Designing a minibinder against DinB

The target is the damage-inducible protein DinB from the Bacteroidota/Chlorobiota group.

Target sequence: MKEHFLKLFEYNNWANNKILEIILKENDFPQIALKYFSHLLIAEKTWMVRIKSKEVPSNDFWPEISKNEFRELINKNINEYLELINNSNDKLFDEKIKYKTSKGIEFDSTLKDILTHISMHSMYHRGQVNTALRNSGLEPVNIDFITYTRI

Starting binder sequence: SSPRTLIRKLFEYAVVPIDAAYFGRGFVFDPEGEKKMVQEILDEMDAIVEKYPGLPPEVVASARALRRAVEEGRPEEASAIALAASRALRQ

A model of the two together, with the target as the first chain:
Amino acid sequence: MKEHFLKLFEYNNWANNKILEIILKENDFPQIALKYFSHLLIAEKTWMVRIKSKEVPSNDFWPEISKNEFRELINKNINEYLELINNSNDKLFDEKIKYKTSKGIEFDSTLKDILTHISMHSMYHRGQVNTALRNSGLEPVNIDFITYTRI
Amino acid sequence: SSPRTLIRKLFEYAVVPIDAAYFGRGFVFDPEGEKKMVQEILDEMDAIVEKYPGLPPEVVASARALRRAVEEGRPEEASAIALAASRALRQ
């Protein structure tokens, strides 16, 4: 399980940096796409807080983040996830983590299901970023996972 | 930016969150967050329409039709209005 999650989160970092490159380059990057990108990065951060069994400090999952703050958030998120995954094993991936939703409802989920959810959630919202780019007349970013595997 | 450019971008921006919040086309992670973004866009459109009374009547009518379609639970019509209005305002 470790090598699989390392690859997924290294891909996640690569894809987030591809989008960041366009954000930094484009003077008129669509504001709605910035909101989706902000949301996926905040969700990654929030899930790390939940994995560490800490209280989530804010309920704003759709904040406006400055362009300078995106790089810091991407780097902090990936460093924490790679550290977590590298320090895990199959037994720890099967352990349940107790957490609360934004509505205060308590659940538990295995670490492997949480990591899988984060990977899927970020990919879904990066898809929305690409749709918003196309709707604005900009070229969507090629962040296909299979393309990444050929690098 | 001109009021024409501002409202064109709001029509364009509405398409993705309307599709996510209301169509149910595959899975949606945070439908309430998507609905909130739609509402914020509609409120900004109303503010621009009020602030700039010189906007073309068809643009004002499209903004009102979009809100009505969202509020009356017609998401396919809402998405079509938003996309068509955005395209019309580009040229």

All structures and binding outcomes here are computed predictions rather than measurements.

Carrying Glu12→Lys, Val15→Ser and Val28→Asn, the binder of round 1 is probably far weaker than the starting design, which remains the incumbent, the best so far. The binder's Glu12 lies against target Asn135 and Ser136, hydrogen-bonding to the latter's backbone, while both valines only graze the target. The charge reversal is a plausible culprit, but the variant cannot be placed reliably enough to tell.

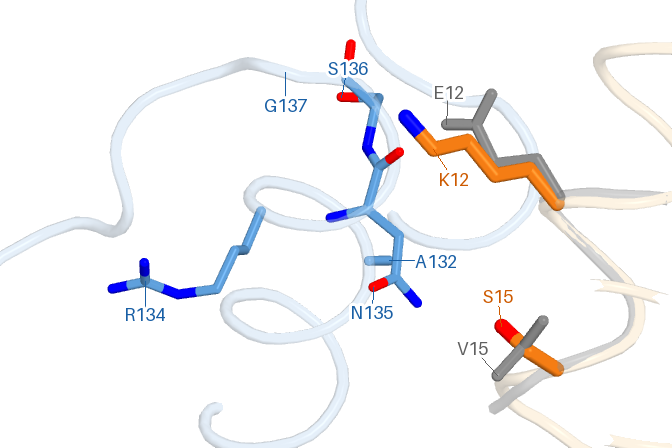
Glu12→Lys and Val15→Ser, overlaid on the earlier pose near target Asn135 and Ser136, with old side chains gray, new ones orange and target residues blue. Only one of the repeated predictions is pictured each time, with dashes for its possible hydrogen bonds; the text goes by what most predictions agree on, which may be fewer bonds.

Round 2 examines Glu12→Asp with Glu34→Ile, and the predicted result is a large loss in binding. Aspartate shortens the reach of position 12, and isoleucine cannot make Glu34's hydrogen bonds to target Tyr36 and Gln128. Either could matter, and no dependable pose emerges.

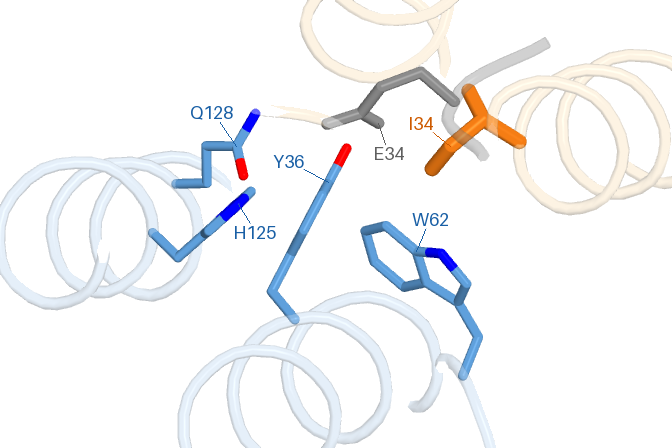
Glu34→Ile beside target Tyr36, Trp62 and Gln128.

With Ser1→Gln, Phe29→Glu and Met37→Leu in round 3, predicted affinity rises. Phe29, in the binder's second helix, rested against target His117, Met120, His121 and Tyr124. Glutamate instead hydrogen-bonds to target His39, His121 and His125, suggesting that this histidine cluster welcomes a carboxylate. Leu37 keeps methionine's packing on target Lys35, Tyr36 and Trp62 and adds Ile32. Gln1 only brushes the target, and Glu12 loses its contacts. The mutations share the credit and all enter the new incumbent.

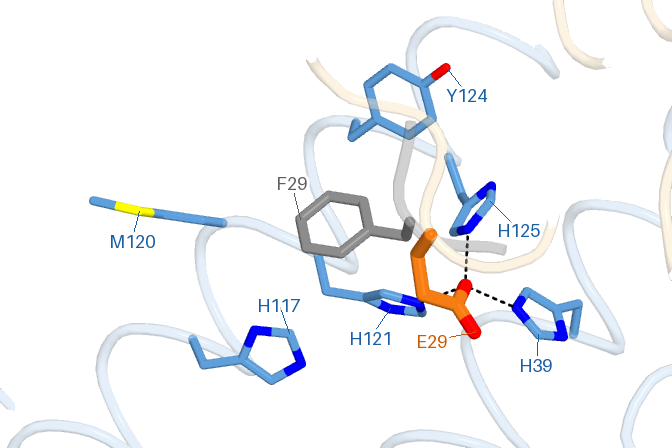
Phe29→Glu among target His39, His121 and His125.

Benchmarked against the incumbent, the Pro31→Ile variant of round 4 ranks far higher for predicted binding and replaces it. Neither residue makes lasting contact with the target, but the neighbors rearrange. The binder's Phe27 gains packing on target His117 and His121, and Asp30 gains a hydrogen bond to target His39, while Glu29 lets go of His39 and His121. Proline restricts the backbone, so removing it may let this end of the second helix settle more favorably.

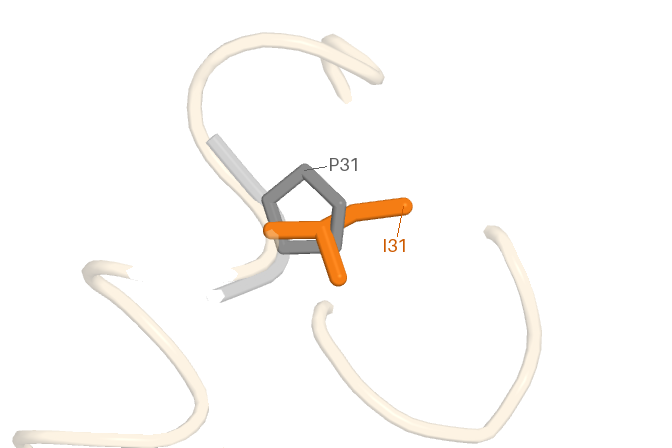
Pro31→Ile, with no target residue close enough to draw.

In round 5, Val15→Asp, Arg25→Ser and Asp30→Leu yield a binder predicted to grip the target far less firmly. The incumbent's Asp30 now hydrogen-bonds to target His39, His121 and His125 and rests against Trp62. Leucine is similar in shape but cannot accept hydrogen bonds. That seems costlier than changing the peripheral Val15, or Arg25, which binds target Tyr124 through its backbone, though there is no reliable pose to check.

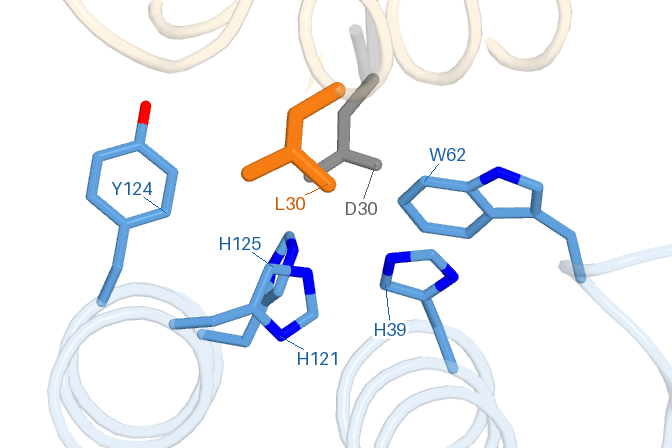
Asp30→Leu beside target His39, Trp62, His121 and His125.

Carrying Tyr13→Lys, Asp30→Thr and Leu37→Tyr, the round 6 variant is probably a much weaker binder than the incumbent. Lysine removes a ring that lies across target Pro30, Gln31 and Ile32, threonine takes the charge away from the histidines, and tyrosine may crowd the space beside target Tyr36 and Trp62. The pose is too uncertain to apportion blame.

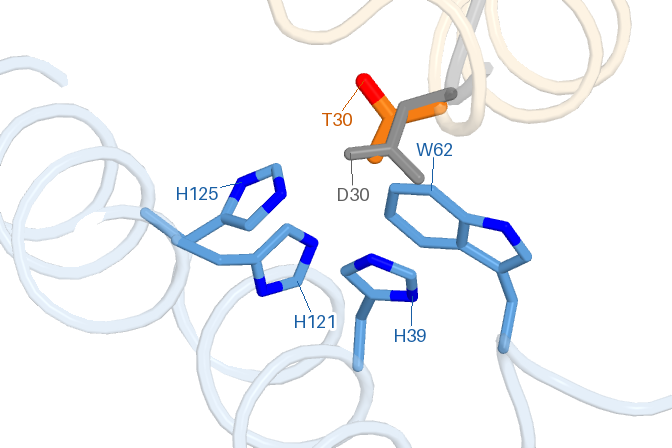
Asp30→Thr facing target His39, His121 and His125.

Round 7 tests Val16→Thr, Pro17→Tyr and Asp30→Val, and the computed result is a heavy loss in binding. Threonine adds polarity where Val16, on the first helix, nestles among target Tyr36, Gln128, Thr131 and Ala132. Tyrosine adds bulk where Pro17 meets target Ile32, and valine offers the histidines no polar partner. These remain suspicions, as the placement is unreliable.

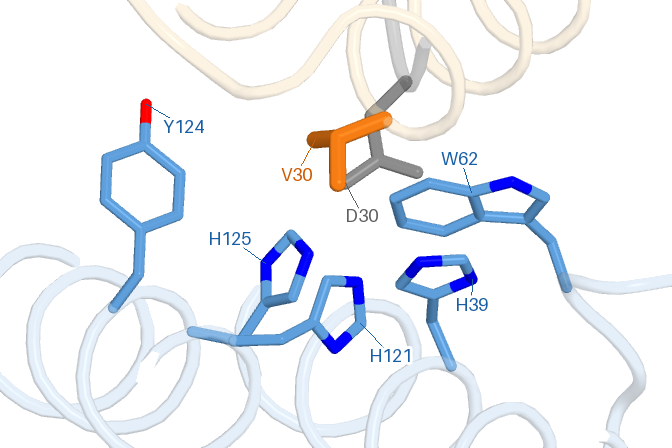
Asp30→Val near target His39, Trp62, His121 and His125.

With Tyr13→Val alone in round 8, predicted affinity falls sharply. Valine keeps target Ile32 and picks up Ala132, but loses Pro30 and Gln31. New polar contacts elsewhere, including a salt bridge from the binder's Glu40 to target Lys35, do not compensate. This isolated mutation suggests that hydrophobicity is not enough at position 13, and that the ring's broad surface matters.

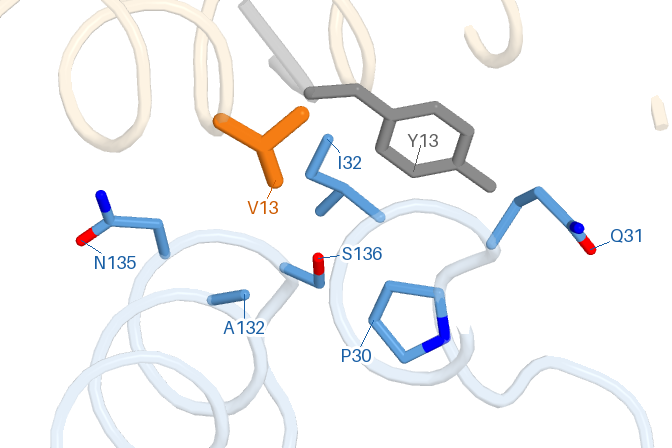
Tyr13→Val near target Pro30, Gln31, Ile32 and Ala132.

Set against the incumbent, round 9's variant with Pro17→Asp, Asp30→Ser and Glu34→Ala ranks far lower for predicted binding. It puts a charge beside the target's nonpolar Ile32 and removes the carboxylates serving the histidines and the Tyr36 and Gln128 pair. No trustworthy pose results. Every replacement of Asp30 so far accompanies a large loss, though always alongside other mutations.

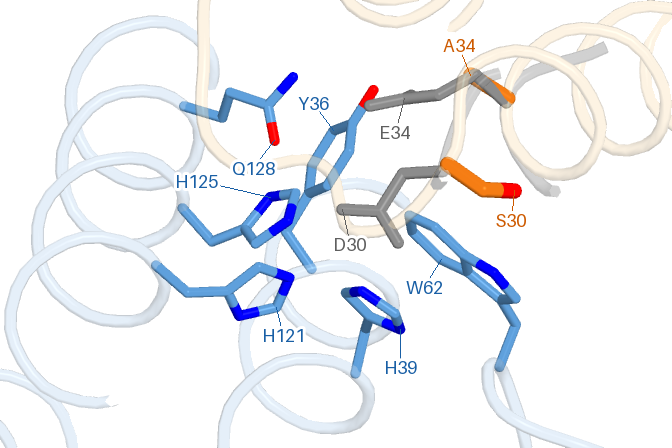
Asp30→Ser and Glu34→Ala, overlaid on the earlier pose near target Tyr36, His39, His121 and Gln128.

In round 10, Ala65→Gly yields a binder expected to grip about as firmly as the incumbent, which stays. Position 65, in the third helix, has no persistent target contact with either residue. Glycine often destabilizes helices, but any such cost is not apparent here.

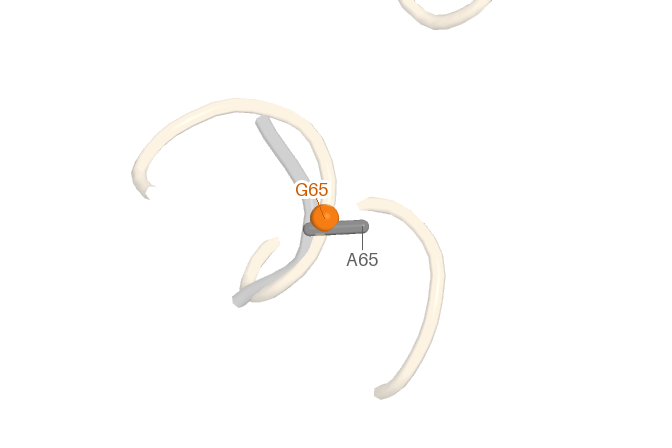
Ala65→Gly, with no target residue within drawing range.

Carrying Arg25→Pro, Val28→Asp and Leu83→Lys, the round 11 variant is probably a stronger binder, and it becomes the incumbent. Pro25, in the loop, gives up the backbone hydrogen bond to target Tyr124, and neither Asp28 nor Lys83 engages the target steadily. The binder's Glu29, however, gains a salt bridge to target Arg50, packing on Thr101 and a hydrogen bond to Ser102's backbone. A reshaped loop may allow this, apparently outweighing packing lost by Val16 and Leu37, but no mutation is isolated.

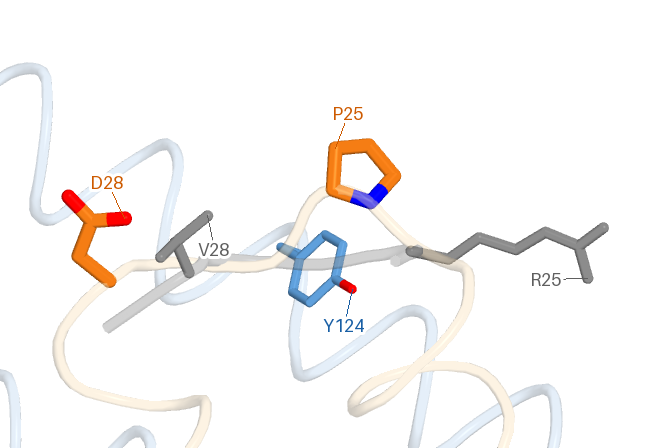
Arg25→Pro and Val28→Asp near target Tyr124.

Round 12 examines Ala20→Gly with Phe23→Leu, and the predicted result is a gain in binding, so both are carried forward. Ala20 grazed target Tyr124 and Gln128, glycine grazes only Gln128, and position 23 remains out of contact. Meanwhile the binder's Val16 recovers target Ala132, and Pro17 reaches target Tyr36. Smaller side chains may let the first helix sit closer.

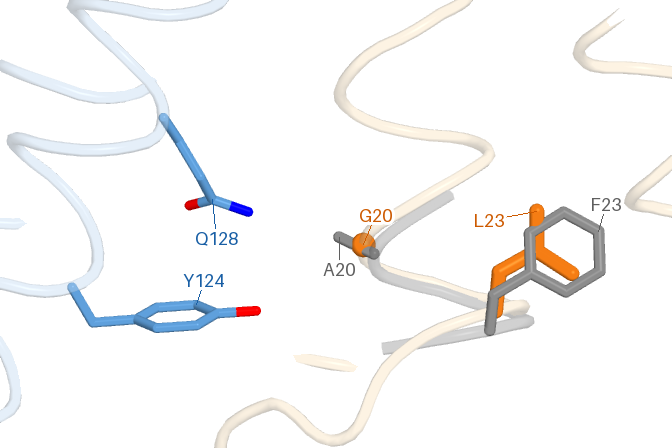
Ala20→Gly and Phe23→Leu near target Tyr124 and Gln128.

With Lys9→Glu, Asp28→Gln and Glu29→Lys in round 13, predicted affinity drops steeply. In the incumbent, Lys9 pairs with the target's Asp28, the binder's own Asp28 now pairs with target Lys103, and Glu29 holds target Arg50, Thr101 and Ser102. All these contacts vanish, with only added packing of Phe27 on target Met120 in return. Lost charge complementarity is the likely explanation.

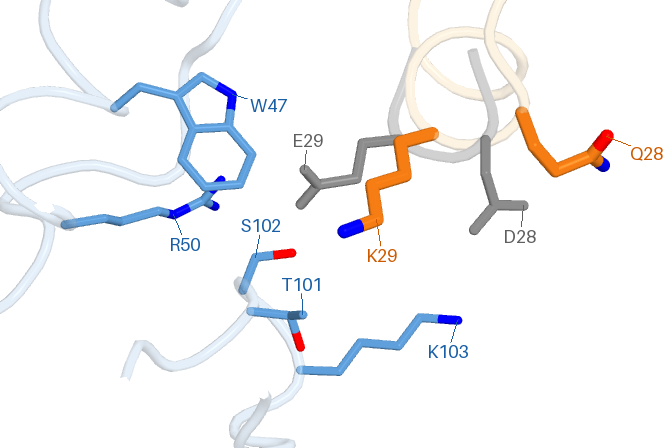
Glu29→Lys and Asp28→Gln near target Arg50, Ser102 and Lys103.

Compared with the incumbent, round 14's variant with Glu12→His, Val16→Ala and Arg90→Ala ranks much lower for predicted binding. His12 hydrogen-bonds to target Asn135 but loses Ser136. Ala16 retains only target Tyr36, and Ala90, in the fourth helix, drops arginine's hydrogen bond to the Asn135 backbone. The binder's Glu34 also loses target Gln128, and Leu37 loses Tyr36, so underfilling position 16 may loosen its surroundings.

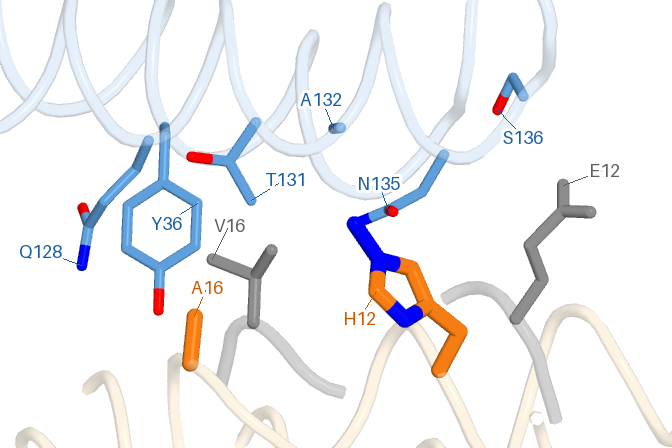
Val16→Ala and Glu12→His near target Tyr36, Thr131, Ala132 and Asn135.

In round 15, Glu29→Val and Leu37→Val yield a binder predicted to hold the target far more loosely. Val29 abandons target Arg50, Thr101 and Ser102, and the shorter Val37 no longer reaches target Tyr36. The binder's Asp28 turns to target His39 and His121, while Asp30 loses His39 and Phe27 loses His117. Offering the histidines another carboxylate does not appear to repay these losses.

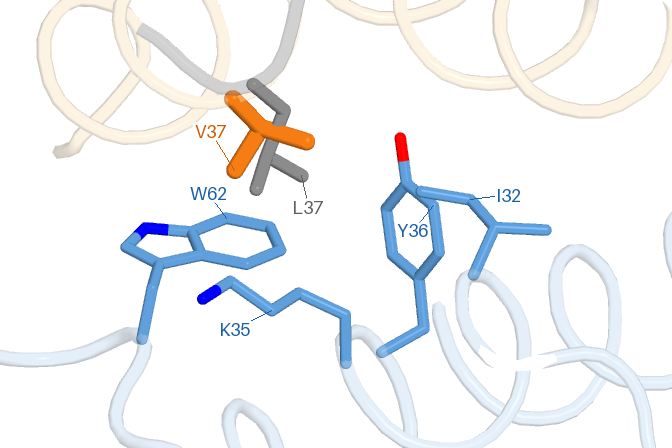
Leu37→Val beside target Lys35, Tyr36 and Trp62.

Carrying Lys9→His, Asp28→Asn and Leu37→Lys, the round 16 variant is probably far weaker than the incumbent. The salt bridges to target Asp28 and Lys103 disappear. Lys37 loses target Tyr36 and brings a positive charge close to target Lys35, where repulsion is likely. The binder's Tyr13, Pro17 and Glu29 also shed some packing.

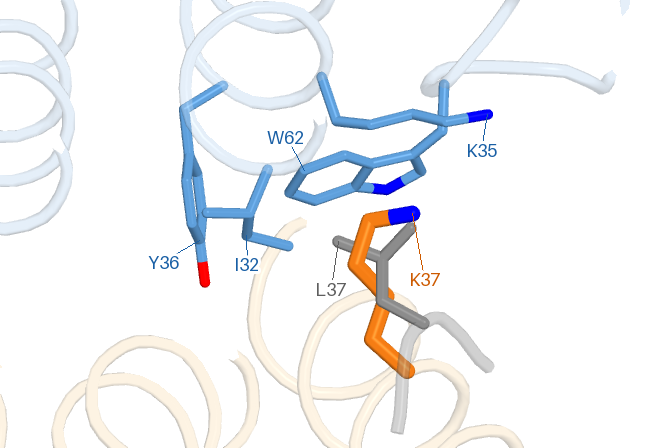
Leu37→Lys near target Lys35, Tyr36 and Trp62.

The best design overall comes from round 12, with a confidently modelled interface and predicted binding far above the start. It carries Ser1→Gln, Ala20→Gly, Phe23→Leu, Arg25→Pro, Val28→Asp, Phe29→Glu, Pro31→Ile, Met37→Leu and Leu83→Lys.

Final binder sequence: QSPRTLIRKLFEYAVVPIDGAYLGPGFDEDIEGEKKLVQEILDEMDAIVEKYPGLPPEVVASARALRRAVEEGRPEEASAIAKAASRALRQ

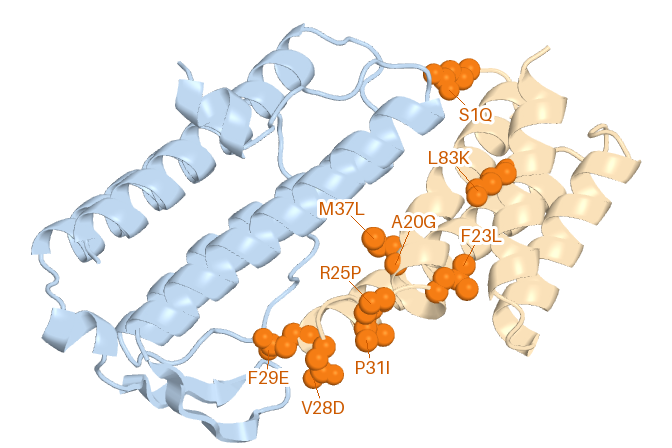
The final complex, with the target pale blue, the binder pale orange and side chains that differ from the start as orange spheres.

Against DinB, the predictions favor a well-placed set of acidic binder residues: Asp28 for target Lys103, Glu29 for Arg50 and Ser102, Asp30 for His39, His121 and His125, and Glu34 for Tyr36 and Gln128. At the edges, they favor keeping the binder's Lys9 opposite target Asp28, and Glu12 and Arg90 beside target Asn135.

They also favor close packing: a large aromatic ring at binder position 13 over target Pro30, Gln31 and Ile32, Val16 and Pro17 against target Tyr36, Phe27 against target His117, His121 and Tyr124, and leucine at 37 against target Tyr36 and Trp62. Positions with little direct contact matter too, with isoleucine strongly preferred to proline at 31, and smaller residues at 20 and 23 helping as a pair.

The predictions argue against removing or reversing the paired charges, shrinking positions 13, 16 or 37, and placing a positive charge beside target Lys35. The evidence is firmest for positions 13 and 31, since the other preferences rest on mutations made in combination or on modelled contacts alone.